The binder covers a largely polar surface on an XRE family transcriptional regulator from Mycobacteriales. The patch takes in the start of one helix, a neighbouring helix with an exposed proline and phenylalanine, and the loop that follows. Helices 1 and 2 of the 93-residue minibinder, and the loop between them, lie against it.

Target sequence: MRLISKQAFRDYMKHRGMTNEELAREAKCSPSSIAFLRSRGKSARNTVGPDTARRIEEALNAPPGSLFSAQVLVASPSVNRGAA

Starting binder sequence: SFEDLVQQLTNIIEDGDFILDEISRDGRESEYAVNSVVAEVKRRIANKIREALPGEPRLQREARRRVAGRLRRLEELAERVKERLREIRRANQ

Backbone model:
Amino acid sequence: MRLISKQAFRDYMKHRGMTNEELAREAKCSPSSIAFLRSRGKSARNTVGPDTARRIEEALNAPPGSLFSAQVLVASPSVNRGAA
Amino acid sequence: SFEDLVQQLTNIIEDGDFILDEISRDGRESEYAVNSVVAEVKRRIANKIREALPGEPRLQREARRRVAGRLRRLEELAERVKERLREIRRANQ
């Protein structure tokens, strides 16, 4: 599951008043996982497992699928661009 | 290229620096959260090197060498942040 928008994620956490550690406890992940999901740095991966993504959305009272989307698991991105 | 890899590793460490600075200013996180950030930076560096340089142990060592100074500075920052968090807790008692 890939984070759709870092700004939306940061806004949800701010609105709920949750620290990285508090959300991590609810989502059963490390505080650093939450911290890097929030970060706007150039570091790459913004992904978590499906269970973690669901737990984060639940803990933040966000609609299912509103913060994370499924990754495309096809080996080549060009397959997705073959339409049209 | 190898230089692109070193830049990607540097970006991970700089991201860790910003996160630790945020934790220090906020003061509500625990020392566990600080340690977690450093461990994650190290994990991401190791994974990125392995992905970019499969079967290249000499280049992998060189990549680690290239960022070792920055990583040490991150660890030093983490220790200062943990000291600040301890001071905040003592002041609140």

All structures and effects on binding described here come from computed models of the complex, not from measurements. Each trial makes replacements in the baseline, the best binder design so far, and target residues are always identified as the target's.

## Trial 1

In the starting design, N11 touches target K42, R28 touches target T19, and D15 lies against target F36 and G41 while hydrogen bonding to target S43. What does N11D/D15Q/R28S do?

The variant is expected to be a much weaker binder and cannot be placed reliably on the target. Losing the short, charged D15 beside the target loop is a plausible cause, though the other replacements may contribute.

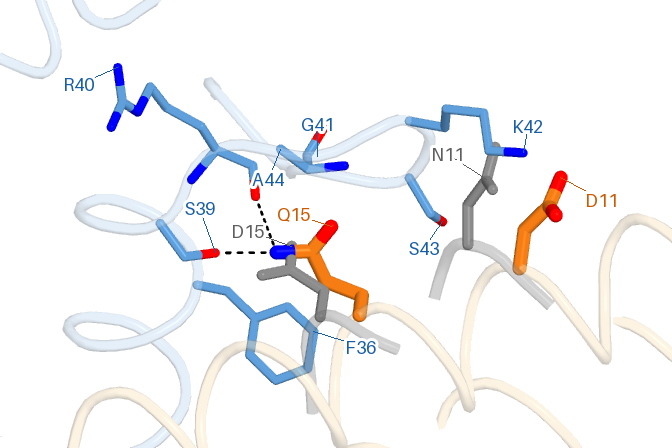
D15Q and N11D beside target F36 and S39 to A44, with old side chains in gray, new ones in orange and target residues in blue. Here and below, any dashes link polar atoms that lie close in one sampled model; the text counts only contacts that most of the models share.

## Trial 2

S36 hydrogen bonds to target S32, E40 rests on target S32 and F36, and N11 meets target K42. How does N11D/S36V/E40Y fare?

A far weaker binder is expected, with no dependable bound arrangement. Valine lacks the serine hydroxyl and tyrosine adds bulk, so the pair may spoil the fit of helix 2.

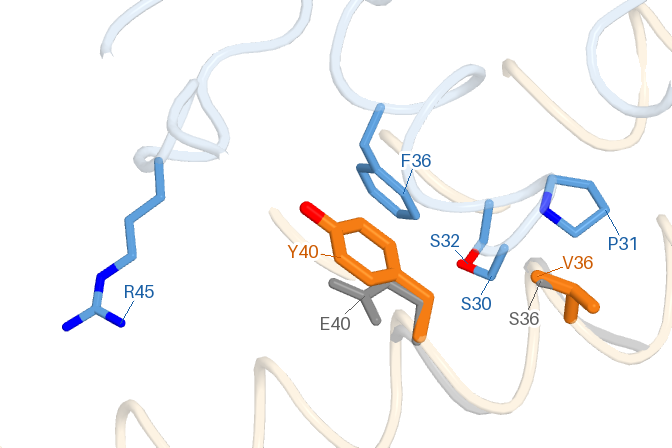
S36V and E40Y, overlaid on the baseline pose near target P31, S32 and F36.

## Trial 3

D15, S30 and S36 hydrogen bond to target S43, E21 and S32, respectively. What follows from putting other polar residues there with D15N/S30N/S36R?

This design is expected to be a much weaker binder. Its position on the target is uncertain, so any reason is tentative: asparagine removes the charge at 15, and arginine may be too large for 36.

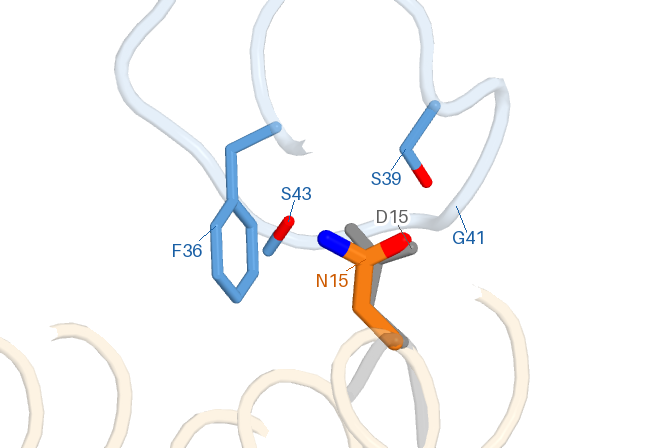
D15N, overlaid on the baseline pose near target F36, S39, G41 and S43.

## Trial 4

R28 leans on target T19, and R44 on target F36. What is the effect of R28I/R44E?

The variant is expected to be about as strong a binder as the baseline, which stays in place. I28 still touches target T19, while E44 exchanges the contact with target F36 for a salt bridge to target R45. Gain and loss may cancel.

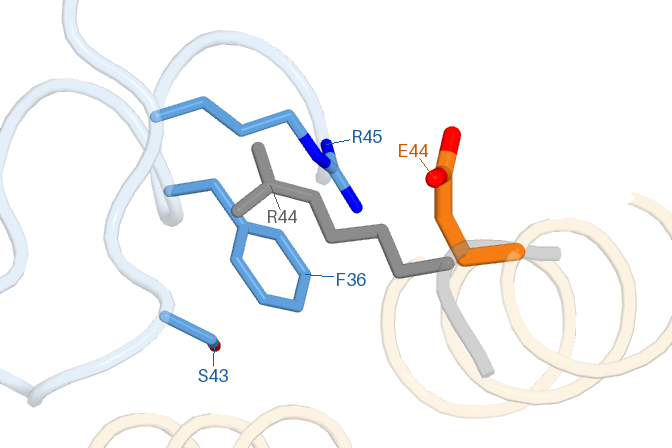
R44E with target F36, S43 and R45.

## Trial 5

Neither F18 in helix 1 nor R64 in helix 3 is in steady contact with the target. What happens with F18E/R64E?

The result is expected to be a stronger binder, and it becomes the baseline. Neither glutamate makes a lasting contact, although I12 now rests against target S43. The contacts leave the gain largely unexplained; a more negative binder may suit the arginines and lysine around this site.

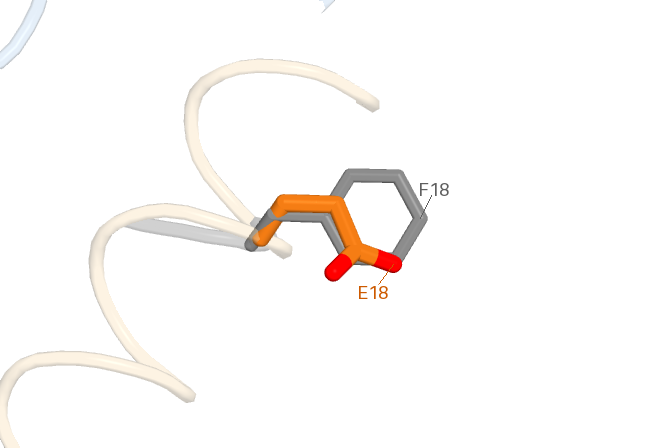
F18E, with no target residue near enough to be drawn.

## Trial 6

I12 touches target S43, V37 touches target S32, and E40 spans target S32 and F36. How does I12M/V37Q/E40Q compare with the baseline?

It is expected to be a far weaker binder. M12 keeps its contact, but Q37 only grazes target S32 and A35, and both Q40 and D15 lose target F36. Looser packing on this target helix probably outweighs new hydrogen bonds to the target loop.

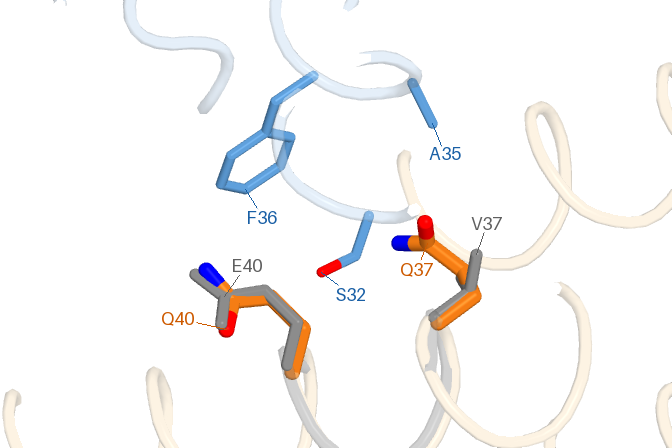
E40Q and V37Q with target S32, A35 and F36.

## Trial 7

E29 hydrogen bonds to the backbone of target N20 and E21, Y32 covers target E21 and P31, and K48 has no steady partner. What comes of E29V/Y32F/K48L?

The expectation is a much weaker binder, and no reliable complex emerges. Backbone NH groups at the start of a helix welcome hydrogen-bond acceptors, so losing the E29 carboxylate is a likely, though not isolated, cause.

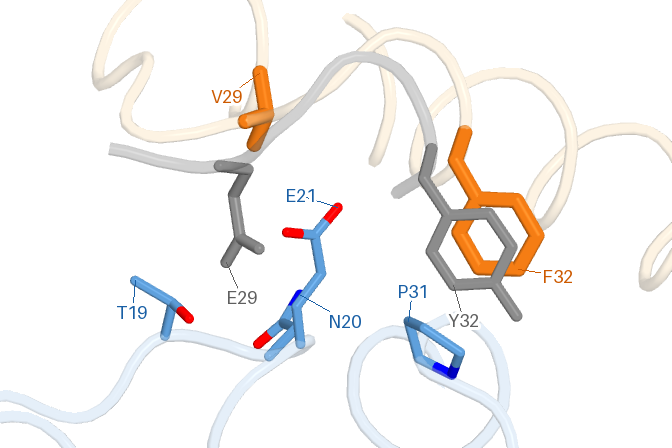
E29V and Y32F with target T19, N20, E21 and P31.

## Trial 8

In the baseline, D15 hydrogen bonds to target S39, S43 and A44, E29 bonds to target N20 and E21, and E40 contacts target S32 and F36. Where does D15E/E29D/E40I leave the design?

It is expected to be a much weaker binder. D29 keeps the hydrogen bonds and I40 the packing, while E15 bonds to target S39 and G41 but no longer to target S43 or A44. The longer acid may fit that loop poorly, and losing the charge at 40 may also matter.

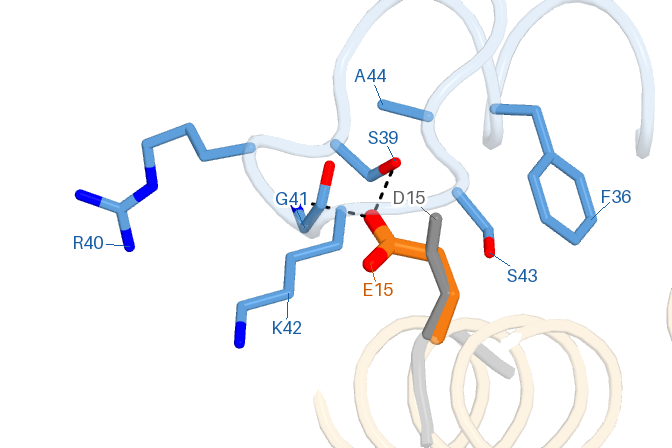
D15E with target F36 and S39 to A44.

## Trial 9

R28 reaches target T19 and the backbone of target G17. Y32 lies over target E21 and P31, which A33 only brushes. What does R28Y/Y32A/A33K bring?

A much weaker binder is expected, without a trustworthy pose. Removing the ring at 32 probably costs packing, and lysine may not fit where alanine sits.

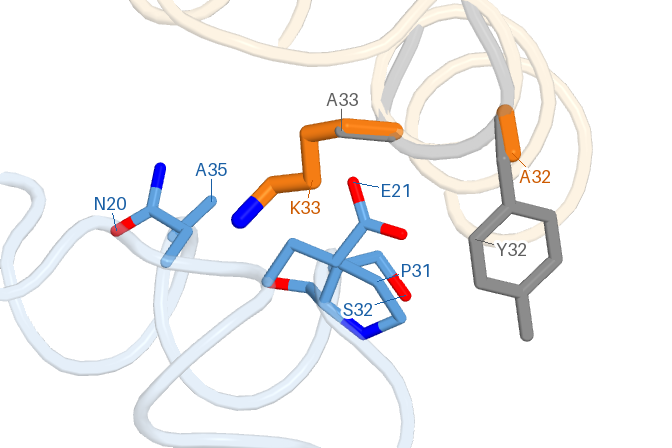
A33K and Y32A, overlaid on the baseline pose near target N20, E21, P31 and S32.

## Trial 10

E29 bonds to target N20 and E21, R44 touches target F36 close to the positive target R45, and L74 makes no steady target contact. How does E29D/R44M/L74F turn out?

This variant is expected to be a stronger binder and is carried forward as the baseline. D29 keeps the hydrogen bonds and adds bonding to target T19, M44 still rests on target F36, and F74 stays out of contact. A closer loop fit and less repulsion from target R45 may both help. No single replacement can take the credit, especially as E29D also appears in the much poorer design of trial 8.

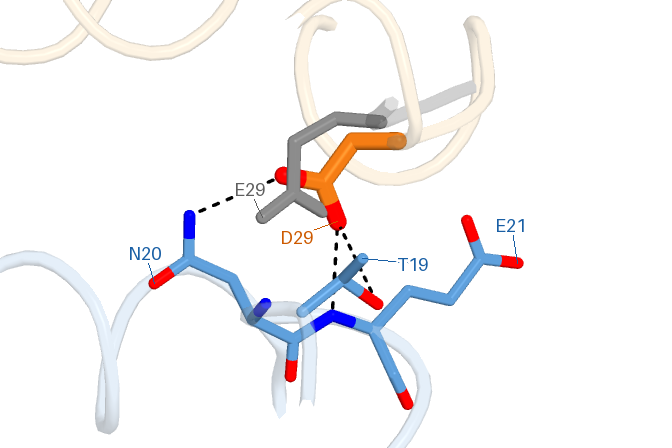
E29D with target T19, N20 and E21.

## Trial 11

D26 skims target T19, R28 contacts target G17 and T19, and Y32 sits on target E21 and P31. What results from D26A/R28F/Y32L?

The design is expected to be a weaker binder. A26 has no steady partner, F28 loses the hydrogen bond to target G17, and L32 scarcely reaches target E21. D29 also loses its bond to target T19, which suggests that this end of the interface loosens.

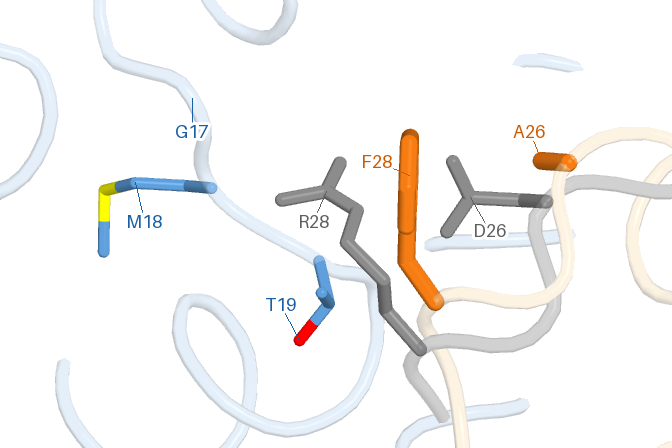
R28F and D26A with target G17, M18 and T19.

## Trial 12

I23 lightly touches target N20, and D29 hydrogen bonds to target T19, N20 and E21. What is predicted for I23R/D29H?

It is expected to be a far weaker binder, and its placement is unreliable. Histidine probably cannot reproduce the carboxylate's hydrogen bonds, and arginine may crowd the same area.

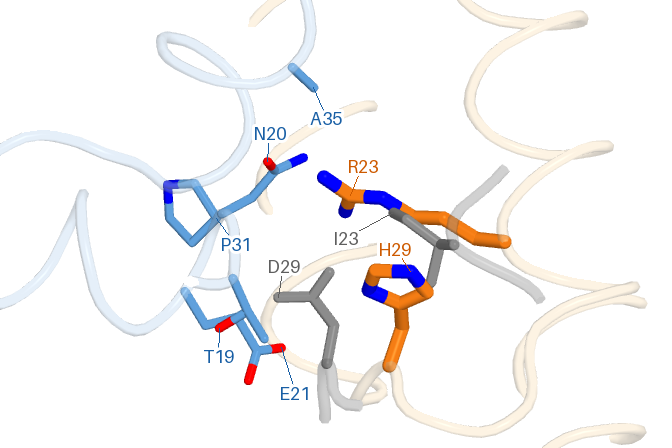
D29H and I23R with target T19, N20, E21, P31 and A35.

## Trial 13

I12 touches target S43 and bonds to it through the binder backbone, D29 engages target T19 to E21, and A33 meets target P31. How does I12V/D29S/A33I perform?

A weaker binder is expected. V12 keeps only the packing, and S29 hardly contacts target E21. I33 spreads over target N20, E21 and P31, while Y32 loses target E21. The added packing apparently fails to repay the lost hydrogen bonds.

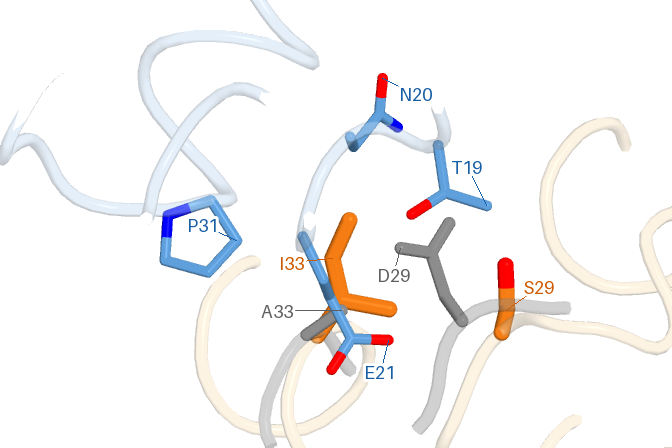
D29S and A33I with target T19, N20, E21 and P31.

## Trial 14

D15 hydrogen bonds to the backbone of target K42, S43 and A44, I12 adjoins target S43, and R28 contacts target G17 and T19. What does I12F/D15Y/R28Q change?

The variant is expected to be a much weaker binder. Y15 lies on target S43 and A44 without those bonds, F12 loses steady contact, and Q28 just brushes target T19. E22 also loses its salt bridges to target R10 and R38, suggesting that the large rings displace helix 1.

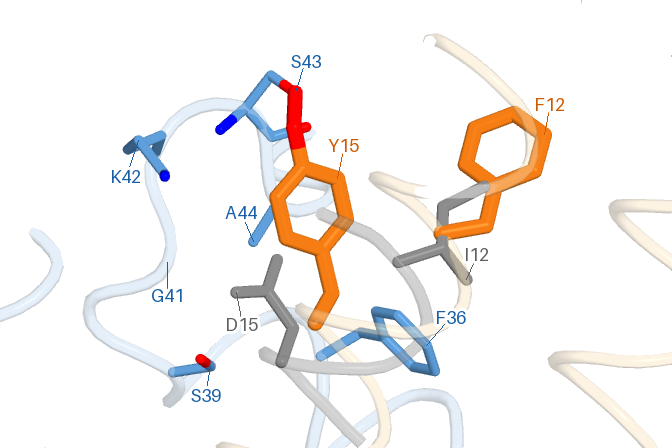
D15Y and I12F with target F36, S39 and G41 to A44.

## Trial 15

S30 hydrogen bonds to target E21 through both side chain and backbone, and A33 touches target P31. What is the outcome of S30L/A33L?

The pair is expected to give a far weaker binder. L30 touches target E21 without bonding to it, and L33 contacts target N20 and P31. D29 loses its bond to target T19, so the leucines may push the binder loop out of position.

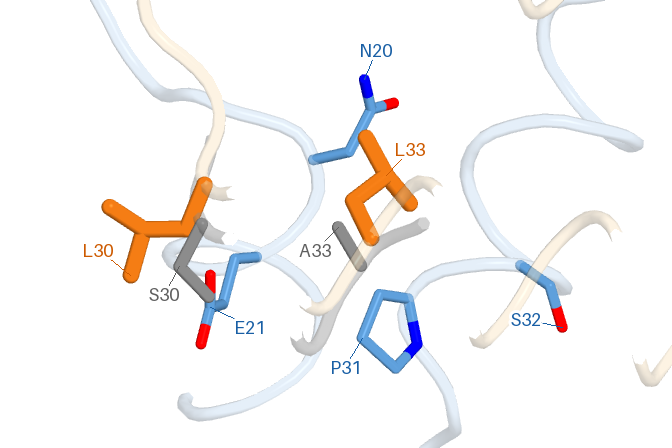
A33L and S30L with target N20, E21, P31 and S32.

## Trial 16

D15 bonds to the backbone of target K42 to A44, and D29 to that of target N20 and E21. How does the design respond to D15P/D29N?

It is expected to be a much weaker binder, with no credible docked position. Proline cannot make aspartate's hydrogen bonds and may distort helix 1, while asparagine removes the charge at 29. Their effects cannot be separated here.

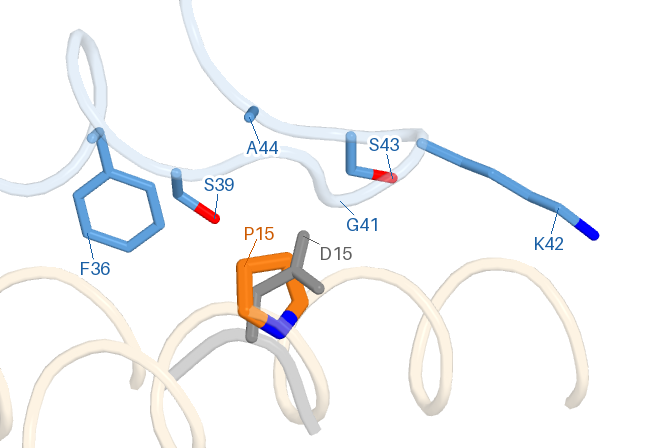
D15P with target F36, S39 and G41 to A44.

## The resulting design

The best design comes from trial 10 and carries F18E/E29D/R44M/R64E/L74F. It is expected to be a much stronger binder than the starting design, and its interface is predicted with confidence.

Final binder sequence: SFEDLVQQLTNIIEDGDEILDEISRDGRDSEYAVNSVVAEVKRMIANKIREALPGEPRLQREAERRVAGRLRRFEELAERVKERLREIRRANQ

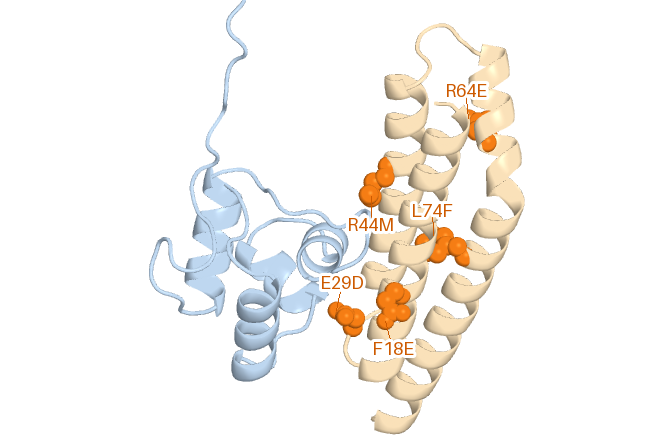
The whole final complex, with the target in pale blue, the binder in pale orange and side chains that differ from the start as orange spheres.

## What this target wants

The predictions favor a short acid at each end of the interface: D15 against the backbone of target K42 to A44, and D29 against target T19 to E21, where glutamate also serves. Between them, E22 pairs with target R10 and R38, while I19, V41 and M44 give target F36 a nonpolar surround. E22, I19 and V41 are never replaced, so their roles rest on modelled contacts alone.

Around target E21, P31 and S32, the models favor small hydrogen-bonding serines at 30 and 36, compact A33 and V37, and the ring of Y32. E40 adds packing and a salt bridge to target R45. Positions 28 and 44 appear more tolerant, and the favored glutamates at 18 and 64 suggest that residues outside the contact surface matter too.

Because every trial combines replacements, these preferences are inferences. The predictions argue against removing the carboxylate at 15 or 29, lengthening the side chain at 15, shrinking Y32, and putting bulky side chains at 30, 33 or 36.